# Nanobody mutations against a MarR family regulator from Evtepia

The target is a MarR family winged helix-turn-helix transcriptional regulator from Evtepia, and the sequence may cover just one domain of it. The binder is a 123-residue nanobody (VHH).

Target sequence: METLNHRAYQVTQLACIVNQLHRMAMRMPPDVLPSGMTISQLSTIGFLYFSQQGDVYQKDIESFFKLRRSTVSSQLDTLEKKGLIQRVPVSHDARLKKLVLTEEGLRISGQVLLVLEQMNDFMIQGLSQEETVVLTNLLRKIEQNLSRIG

Starting nanobody: QVQLQESGGGLVQAGGSLRLSCTASGRTSSILAMGWFRQAPGKDREFVAAISSRGDGTDNAGSVKGRFTISRDNAKNTVYLQMNSLKPEDTAVYYCAATTRPYSRRSGNYDYWGQGTQVTVSS

Computed backbone of the complex, before any changes:
């Protein structure tokens, strides 16, 4: 505990961690996933895969990931251009489009989940089960604080 | 420090099914993925399927997609390969493999290997 004078800002530590996670995702072996996929793109595919029993709309992505509408719209455009998702009209509201994985999106979903699970396992190595629960709760509180700003 | 034991191989007619099992023992907590490779006579060892340590993610080679399903029972430290609609081309020695490194389909990425189980599909 006598680590670093306690004046180190946690926001700086988190920025370093985010950079490390980003590098890990970008450097996945080329035989596993299309190169250059971001953690956000991987997470969105994972979310869609686990949500296949219901309709998913852009608003659900915004709410779940705490992202601005423009950010989500740009991400979904990129995934659609890559042929991994489609926007499909719903029969009762022509203005409303649900998000679905394409055949290619479904094909890579298993590989996406492998990568995400592995990244998580690397991150929590050496933590006890109790520590991971505390970490999850603390991250949720930090996320809530930050979401109030925008 | 990890031992892998395969079982379930055998002789089956084309169109039939087999289920392979692979039980891991030893220091299994460091395993990040487990999978199956196969090697037919005169050919290189090829990737068949893999599953993540918790079982959420799977990866199947194109040649077996739709016919083979990988799954796991974490309480038993056992990975299964359900092989349906078997073809003579599936005849091979099937190897269970495990890795403690970032996932890849390449056999060189796997640190631990079983001794193999023969699967023979007759026409």
């Amino acid at each position: 505990m006598e680590t670093l004078n306690h004046r180190a800002y946690q926001v700086t530590q988190l920025a370093c961690i985010v950079n490390q996670l980003h590098r890990m995702a970008m450097r996945m072996p080329p035989d596993v996933l299309p190169s250059g996929m971001t953690i956000s793109q991987l997470s969105t595919i994972g979310f869609l895969y686990f949500s296949q029993q219901g309709d998913v709309y852009q608003k659900d992505i915004e709410s779940f990931f705490k992202l601005r509408r423009s950010t989500v719209s740009s991400q979904l455009d990129t995934l659609e251009k890559k042929g991994l998702i489609q926007r499909v009209p719903v029969s009762h509201d022509a203005r409303l489009k649900k998000l679905v994985l394409t055949e290619e999106g479904l094909r890579i979903s298993g590989q996406v989940l492998l990568v995400l699970e592995q990244m998580n396992d690397f991150m929590i190595q050496g933590l006890s089960q109790e520590e991971t629960v505390v970490l999850t709760n603390l991250l949720r509180k930090i996320e809530q604080n930050l979401s109030r700003i925008g | 420090q990890v031992q892998l034991q395969e079982s379930g191989g055998g002789l089956v007619q084309a169109g039939g099914s087999l289920r392979l099992s692979c039980t891991a023992s030893g220091r299994t907590s460091s395993i990040l993925a487990m999978g199956w490779f196969r090697q037919a006579p005169g050919k290189d060892r090829e990737f068949v399927a893999a599953i993540s340590s918790r079982g959420d993610g799977t990866d199947n080679a194109g040649s077996v997609k739709g016919r083979f399903t990988i799954s796991r029972d974490n309480a038993k430290n056992t990975v299964y390969l359900q092989m349906n609609s078997l073809k003579p081309e599936d005849t091979a020695v099937y190897y269970c493999a495990a890795t403690t490194r970032p996932y890849s389909r390449r056999s060189g990425n796997y640190d631990y290997w079983g001794q193999g189980t023969q699967v023979t599909v007759s026409s």

The site centers on a helical stretch of the target from Gly110 to Phe122, together with a loop carrying Asp31 and Val32. The nanobody's CDR2 lies against the helix, CDR3 reaches both helix and loop, and CDR1 touches the helix's far end. Numbering is sequential along each chain and follows no antibody scheme.

All structures and outcomes here come from computation, not measurement. Each variant is built on the working design, the best one up to that point, and compared with it.

## p.Ser52Asn and p.Asp56Ser

In CDR2, Ser52 rests against the target's Leu114 and Glu117 and hydrogen-bonds to the latter. Binder Asp56 contacts the target's Phe50, with its negative charge close to that of Glu117. Following both mutations, the binder is predicted to bind less tightly.

The variant has no reliable pose, and the pair is dropped. Asparagine may be too large for the serine's place, but the two effects cannot be separated.

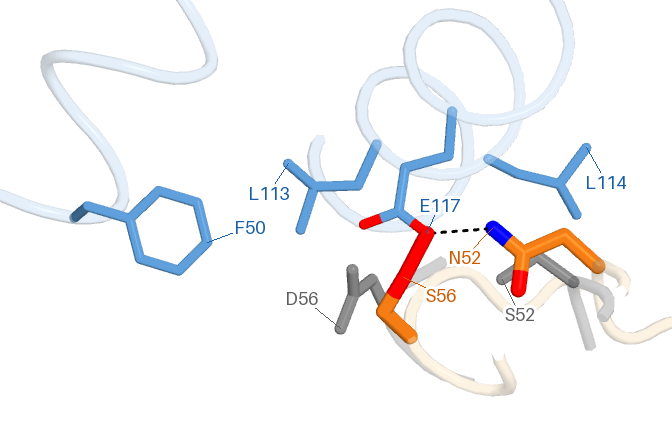
The p.Ser52Asn and p.Asp56Ser mutations near target Phe50, Leu113, Leu114 and Glu117, with old side chains in gray, new ones in orange and target residues in blue. Only one of the repeated predictions is pictured each time, with dashes for its possible hydrogen bonds; the description keeps to bonds found in a majority of the models.

## p.Arg105Lys

Arg105 in CDR3 hydrogen-bonds through its backbone to the target's Asp31. Upon its replacement by lysine, the complex is expected to form less readily.

No dependable structure emerges, so arginine stays. Lysine preserves both the charge and the backbone, which leaves the result unexplained by the contacts.

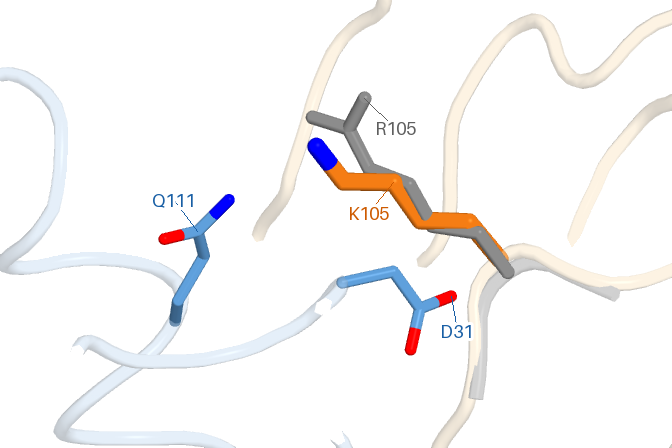
The p.Arg105Lys mutation with target Asp31 and Gln111.

## p.Ser53Leu

Ser53 in CDR2 hydrogen-bonds to the target's Glu117 and Asp121, and its backbone also bonds to Glu117. The computed binding call for leucine here is a large loss.

The variant cannot be placed with confidence and is set aside. A bulky hydrocarbon probably sits poorly between two carboxylates, to which it can donate no side-chain hydrogen bond.

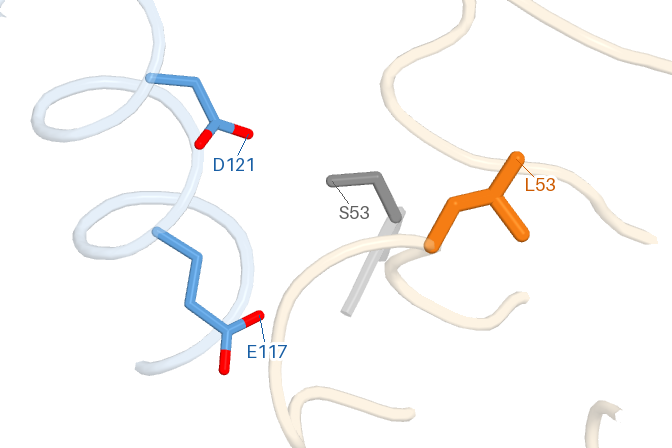
The p.Ser53Leu mutation with target Glu117 and Asp121.

## p.Gly57Arg

Gly57 in CDR2 just grazes the target's Gly110, Leu113, Leu114 and Glu117. Once arginine is introduced, the modelled interaction weakens sharply.

The pose becomes uncertain, and glycine is kept. The loop seems to pass too close to the helix to admit a long side chain, even one that could pair with Glu117.

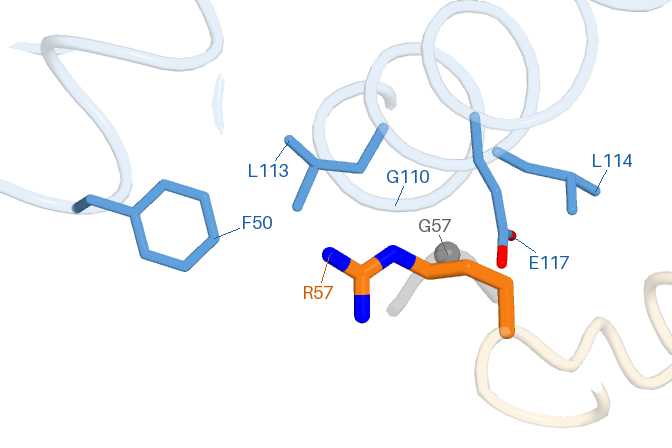
The p.Gly57Arg mutation with target Phe50, Gly110, Leu113, Leu114 and Glu117.

## p.Ser52Tyr and p.Gly55Thr

Both mutations enlarge small CDR2 residues: Ser52, which lies on the target's Leu114 and bonds to Glu117, and Gly55, which only brushes Glu117. Should the binder carry both, its predicted affinity will fall steeply.

No trustworthy pose results, and neither is retained. The ring could crowd the helix, or threonine could strain a turn that suits glycine.

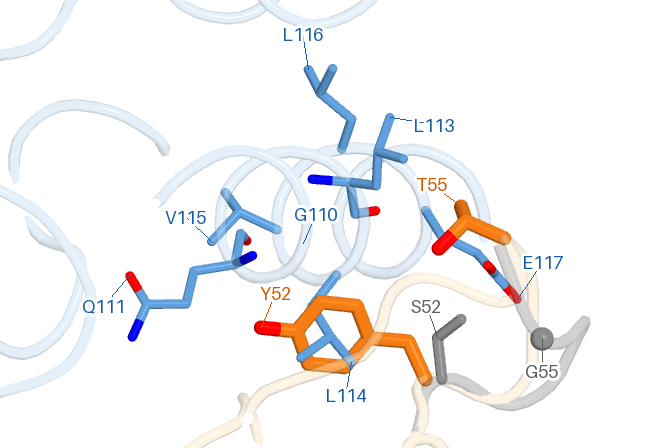
The p.Ser52Tyr and p.Gly55Thr variant laid onto the earlier pose, beside target Gly110, Gln111 and Leu113 through Glu117.

## p.Gly57Asp

Binder Gly57, in light contact with the target helix, now becomes a short acidic residue. Following this mutation, the binder is expected to bind far less tightly.

Its placement is unresolved, and the working design stands. Repulsion from the target's Glu117 may contribute, but since opposite charges both fare badly, lack of room is the simpler inference.

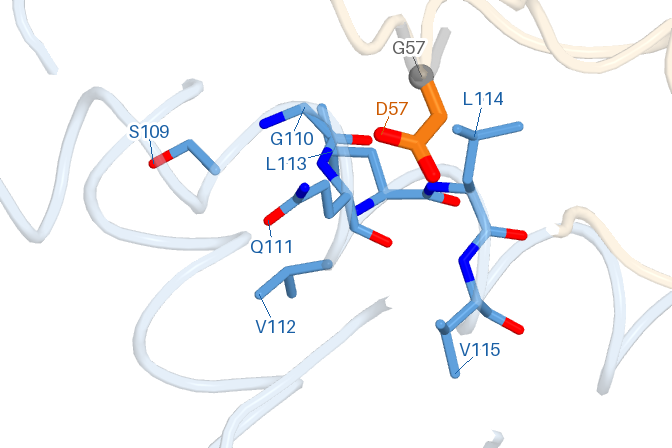
The p.Gly57Asp variant laid onto the earlier pose, beside target Ser109 through Val115.

## p.Gly57Leu

Leucine puts a nonpolar side chain where binder Gly57 skims the target's Leu113 and Leu114. Upon this mutation, the complex is predicted to form much less readily.

Again there is no convincing pose, and glycine remains. Basic, acidic and hydrophobic replacements all lose, suggesting that the position needs glycine's small size or backbone freedom.

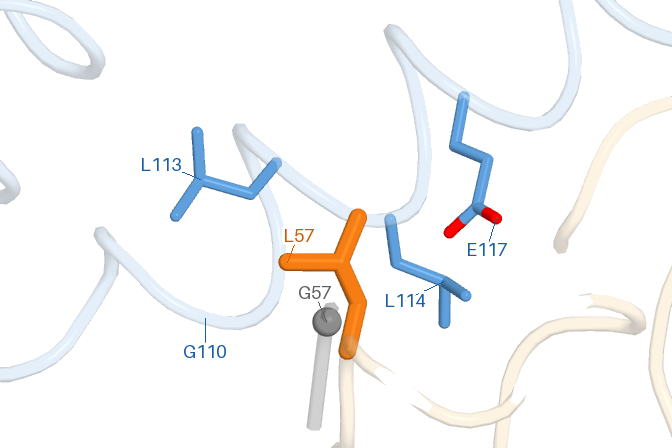
The p.Gly57Leu mutation with target Gly110, Leu113, Leu114 and Glu117.

## p.Tyr103Thr

Tyr103 in CDR3 packs against the target's Val32 and Leu114, while its backbone bonds to Gln118. The predicted call for threonine is a heavy loss of binding.

The complex is poorly defined, so tyrosine is kept. Threonine is probably too short to bridge the target's loop and helix as the ring does.

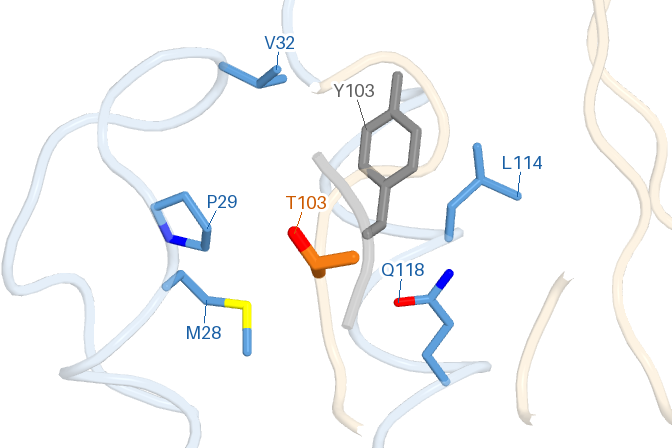
The p.Tyr103Thr mutation with target Met28, Pro29, Val32, Leu114 and Gln118.

## p.Asp56Gly

This mutation removes the side chain of binder Asp56, which touches the target's Phe50 and lies near the like-charged Glu117. Once glycine is in place, the computed interaction weakens.

The variant has no settled pose and is discarded. Removing an apparent repulsion is evidently not enough, perhaps because aspartate helps hold CDR2 in shape.

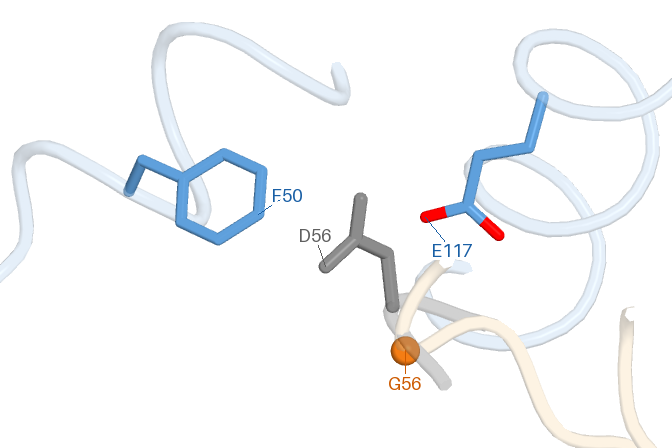
The p.Asp56Gly mutation with target Phe50 and Glu117.

## p.Ser52Val and p.Ser53Val

Both CDR2 serines hydrogen-bond to the target's Glu117; Ser52 also contacts Leu114, and Ser53 bonds to Asp121. Should the binder carry valine at both, its affinity is expected to drop a long way.

No firm pose is found, and the serines stay. Losing two hydroxyls and adding branched bulk beside acidic residues is a plausible cause, though each mutation's share is unknown.

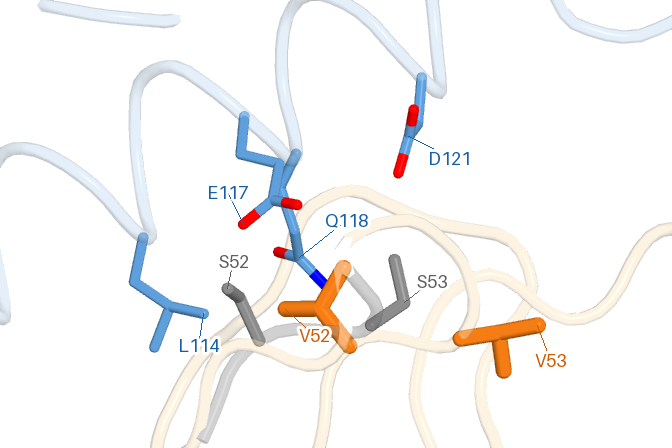
The p.Ser52Val and p.Ser53Val mutations with target Leu114, Glu117, Gln118 and Asp121.

## p.Arg101Tyr

Arg101 in CDR3 makes a backbone hydrogen bond to the target's Gln118. Following the change to tyrosine, predicted binding is much weaker.

The model offers no reliable pose, and arginine is retained. A backbone contact does not explain this side-chain preference; an effect on the shape of CDR3 is possible.

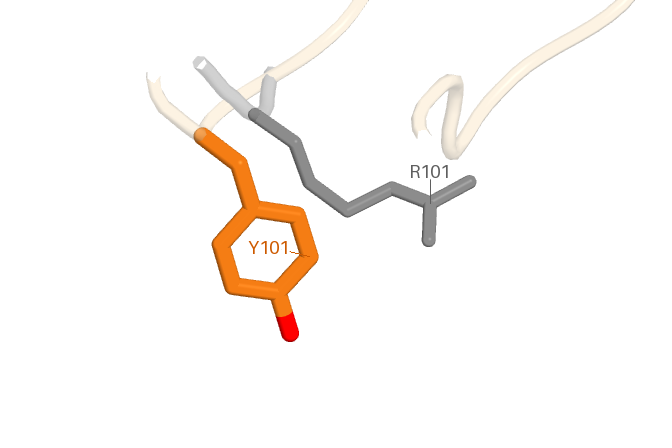
The p.Arg101Tyr mutation, with no target residue close enough to be drawn.

## p.Arg105Tyr

An aromatic ring replaces binder Arg105, whose backbone bonds to the target's Asp31. Upon this mutation, the complex is predicted to form more readily, and the variant becomes the working design.

Tyr105 packs against the target's Val32 and Leu114, taking over from binder Tyr103, which now lies on the target's Met28 and Pro29. Binder Pro102 gains contact with the target's Met24. The bond from position 105 to Asp31 disappears, as does that from binder Ser53 to the target's Asp121. Broader nonpolar packing by CDR3 probably outweighs these losses.

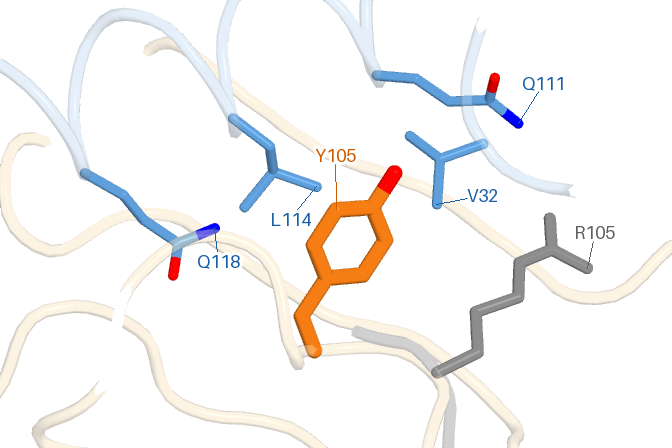
The p.Arg105Tyr mutation with target Val32, Gln111, Leu114 and Gln118, the old binder laid onto the new pose.

## p.Pro102Phe and p.Tyr105His

In CDR3 of the working design, Pro102 contacts the target's Met24 and Phe122, and Tyr105 covers its Val32 and Leu114. The computed binding call for this pair is a gain, and both mutations are carried forward.

Phe102 keeps the proline's partners and adds the target's Met28, Pro29, Val115, Gln118 and Met119. His105 still touches Val32 and forms two kinds of hydrogen bond with Asp31, one from its own backbone and one to the target's backbone. Binder Tyr103 returns from Met28 and Pro29 to Val32, the backbones of binder Leu32 and Arg101 bond to the target's Gln118, and binder Asp56 leaves the target's Phe50.

Filling a largely hydrophobic pocket with phenylalanine is an appealing explanation, but neither mutation is tested alone.

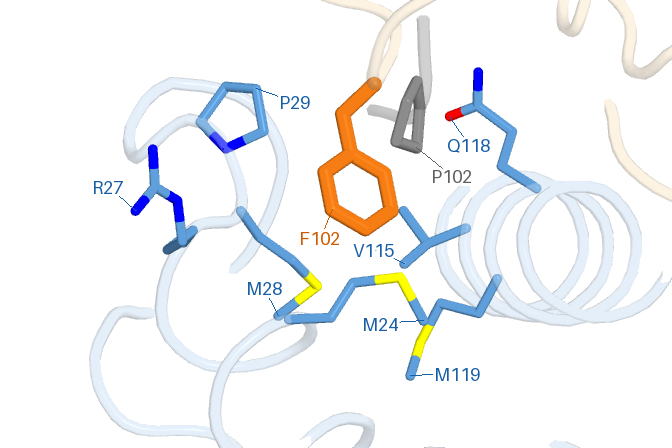
The p.Pro102Phe mutation with target Met24, Arg27, Met28, Pro29, Val115, Gln118 and Met119.

## p.Asp59Tyr and p.Tyr103Phe

Asp59 in CDR2 lies against the target's Gln111 and hydrogen-bonds to it. Binder Tyr103 now contacts the target's Val32, Leu114 and Gln118, with a backbone bond to the last. Once both mutations are introduced, the predicted interaction weakens greatly.

The pose is too uncertain to read, and the pair is dropped. One mutation swaps a carboxylate for a bulky ring and the other removes only a hydroxyl, so the first is the likelier cause, though this variant cannot show that.

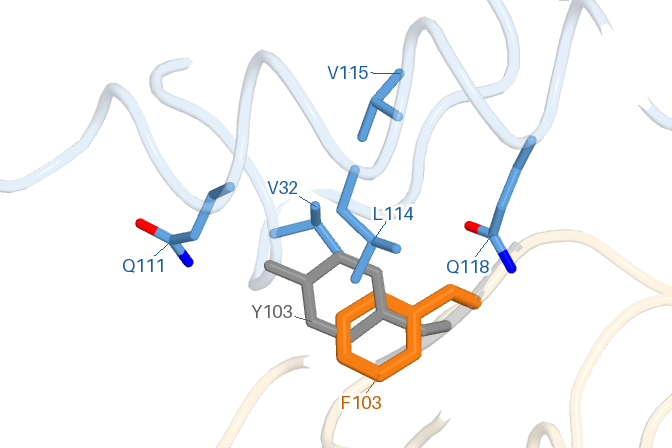
The p.Tyr103Phe mutation with target Val32, Gln111, Leu114, Val115 and Gln118.

## p.Asp59Ala

Alanine trims away the carboxylate of binder Asp59, the partner of the target's Gln111. Should the binder carry it, its modelled affinity will fall sharply.

No credible pose remains, so aspartate stays. Alanine adds no bulk, which points to the lost polar contact as the cause. That loss might also account for the preceding variant, leaving the effect of p.Tyr103Phe open.

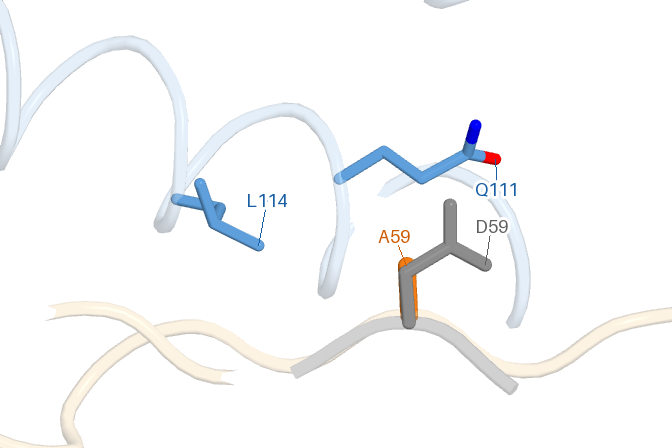
The p.Asp59Ala mutation with target Gln111 and Leu114.

## p.Ile31Thr

Ile31 in CDR1 has no steady contact with the target. Following its replacement by threonine, the binder is predicted to bind far more tightly, and this becomes the working design.

Thr31 itself only grazes the target's Asp121. Nearby, binder Ala33 settles on the target's Gln118 and binder Ser53 regains its bond to Asp121, while binder Leu32 loses its contacts with both. A smaller, polar residue may let the loops seat better beside the acidic patch, but the contacts do not fully explain so large an effect.

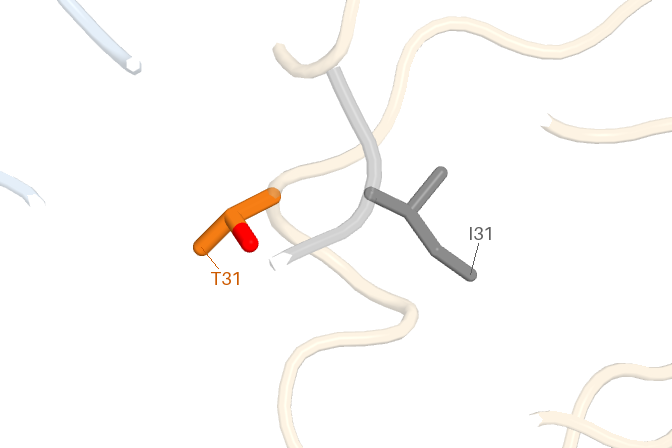
The p.Ile31Thr mutation, with the old binder laid onto the new pose and no target residue close enough to be drawn.

## p.Arg54Gly

Arg54 in CDR2 engages the target's Glu117 through a salt bridge and a backbone hydrogen bond. Upon mutation to glycine, the complex is expected to form about as readily, and the working design keeps arginine.

Gly54 preserves the backbone bond without the salt bridge. The charge pair apparently adds little, perhaps because water competes for it.

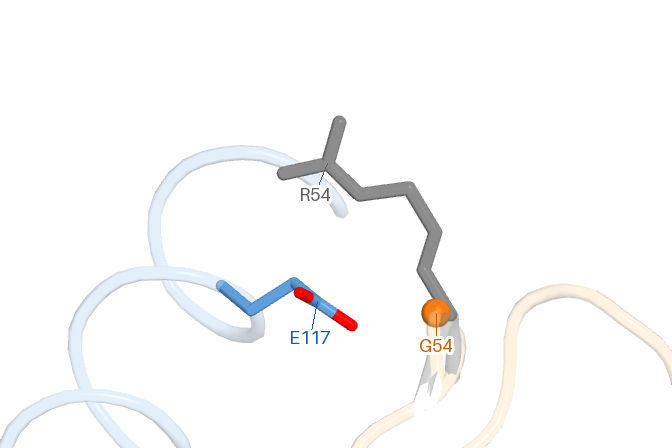
The p.Arg54Gly mutation with target Glu117.

## The resulting design

The best design overall carries p.Ile31Thr, p.Pro102Phe and p.Arg105His. Its modelled interface is confident, and its predicted binding is far better than that of the starting nanobody.

Final sequence: QVQLQESGGGLVQAGGSLRLSCTASGRTSSTLAMGWFRQAPGKDREFVAAISSRGDGTDNAGSVKGRFTISRDNAKNTVYLQMNSLKPEDTAVYYCAATTRFYSHRSGNYDYWGQGTQVTVSS

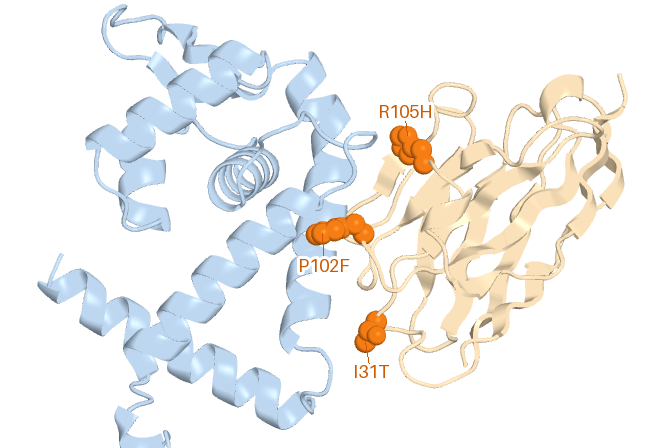
The whole final complex, with the target in pale blue, the binder in pale orange and side chains that differ from the start as orange spheres.

## What the target wants from a binder

Along the target's helix, the predictions favor a compact, polar CDR2: serines at 52 and 53 to bond with Glu117 and Asp121, glycine at 57, and aspartate at 59 to meet Gln111. The backbone of binder Thr58 also bonds to that of the target's Gly110. Binder Asp56 is worth keeping despite its acidic neighbor, whereas the salt bridge from Arg54 appears dispensable.

In CDR3, they favor rings. Phe102 fills the pocket around the target's Met24, Met28, Val115, Met119 and Phe122, Tyr103 spans Val32 and Leu114, and His105 joins Ser104 in bonding to the target's Asp31. The support for Phe102 and His105 is joint. The binder also does better with arginine than tyrosine at 101, and with threonine than isoleucine at 31 in CDR1.

The predictions argue against a side chain at binder position 57, bulky or hydrophobic replacements for the CDR2 serines, loss of the carboxylate at 59, a small residue at 103 and lysine at 105.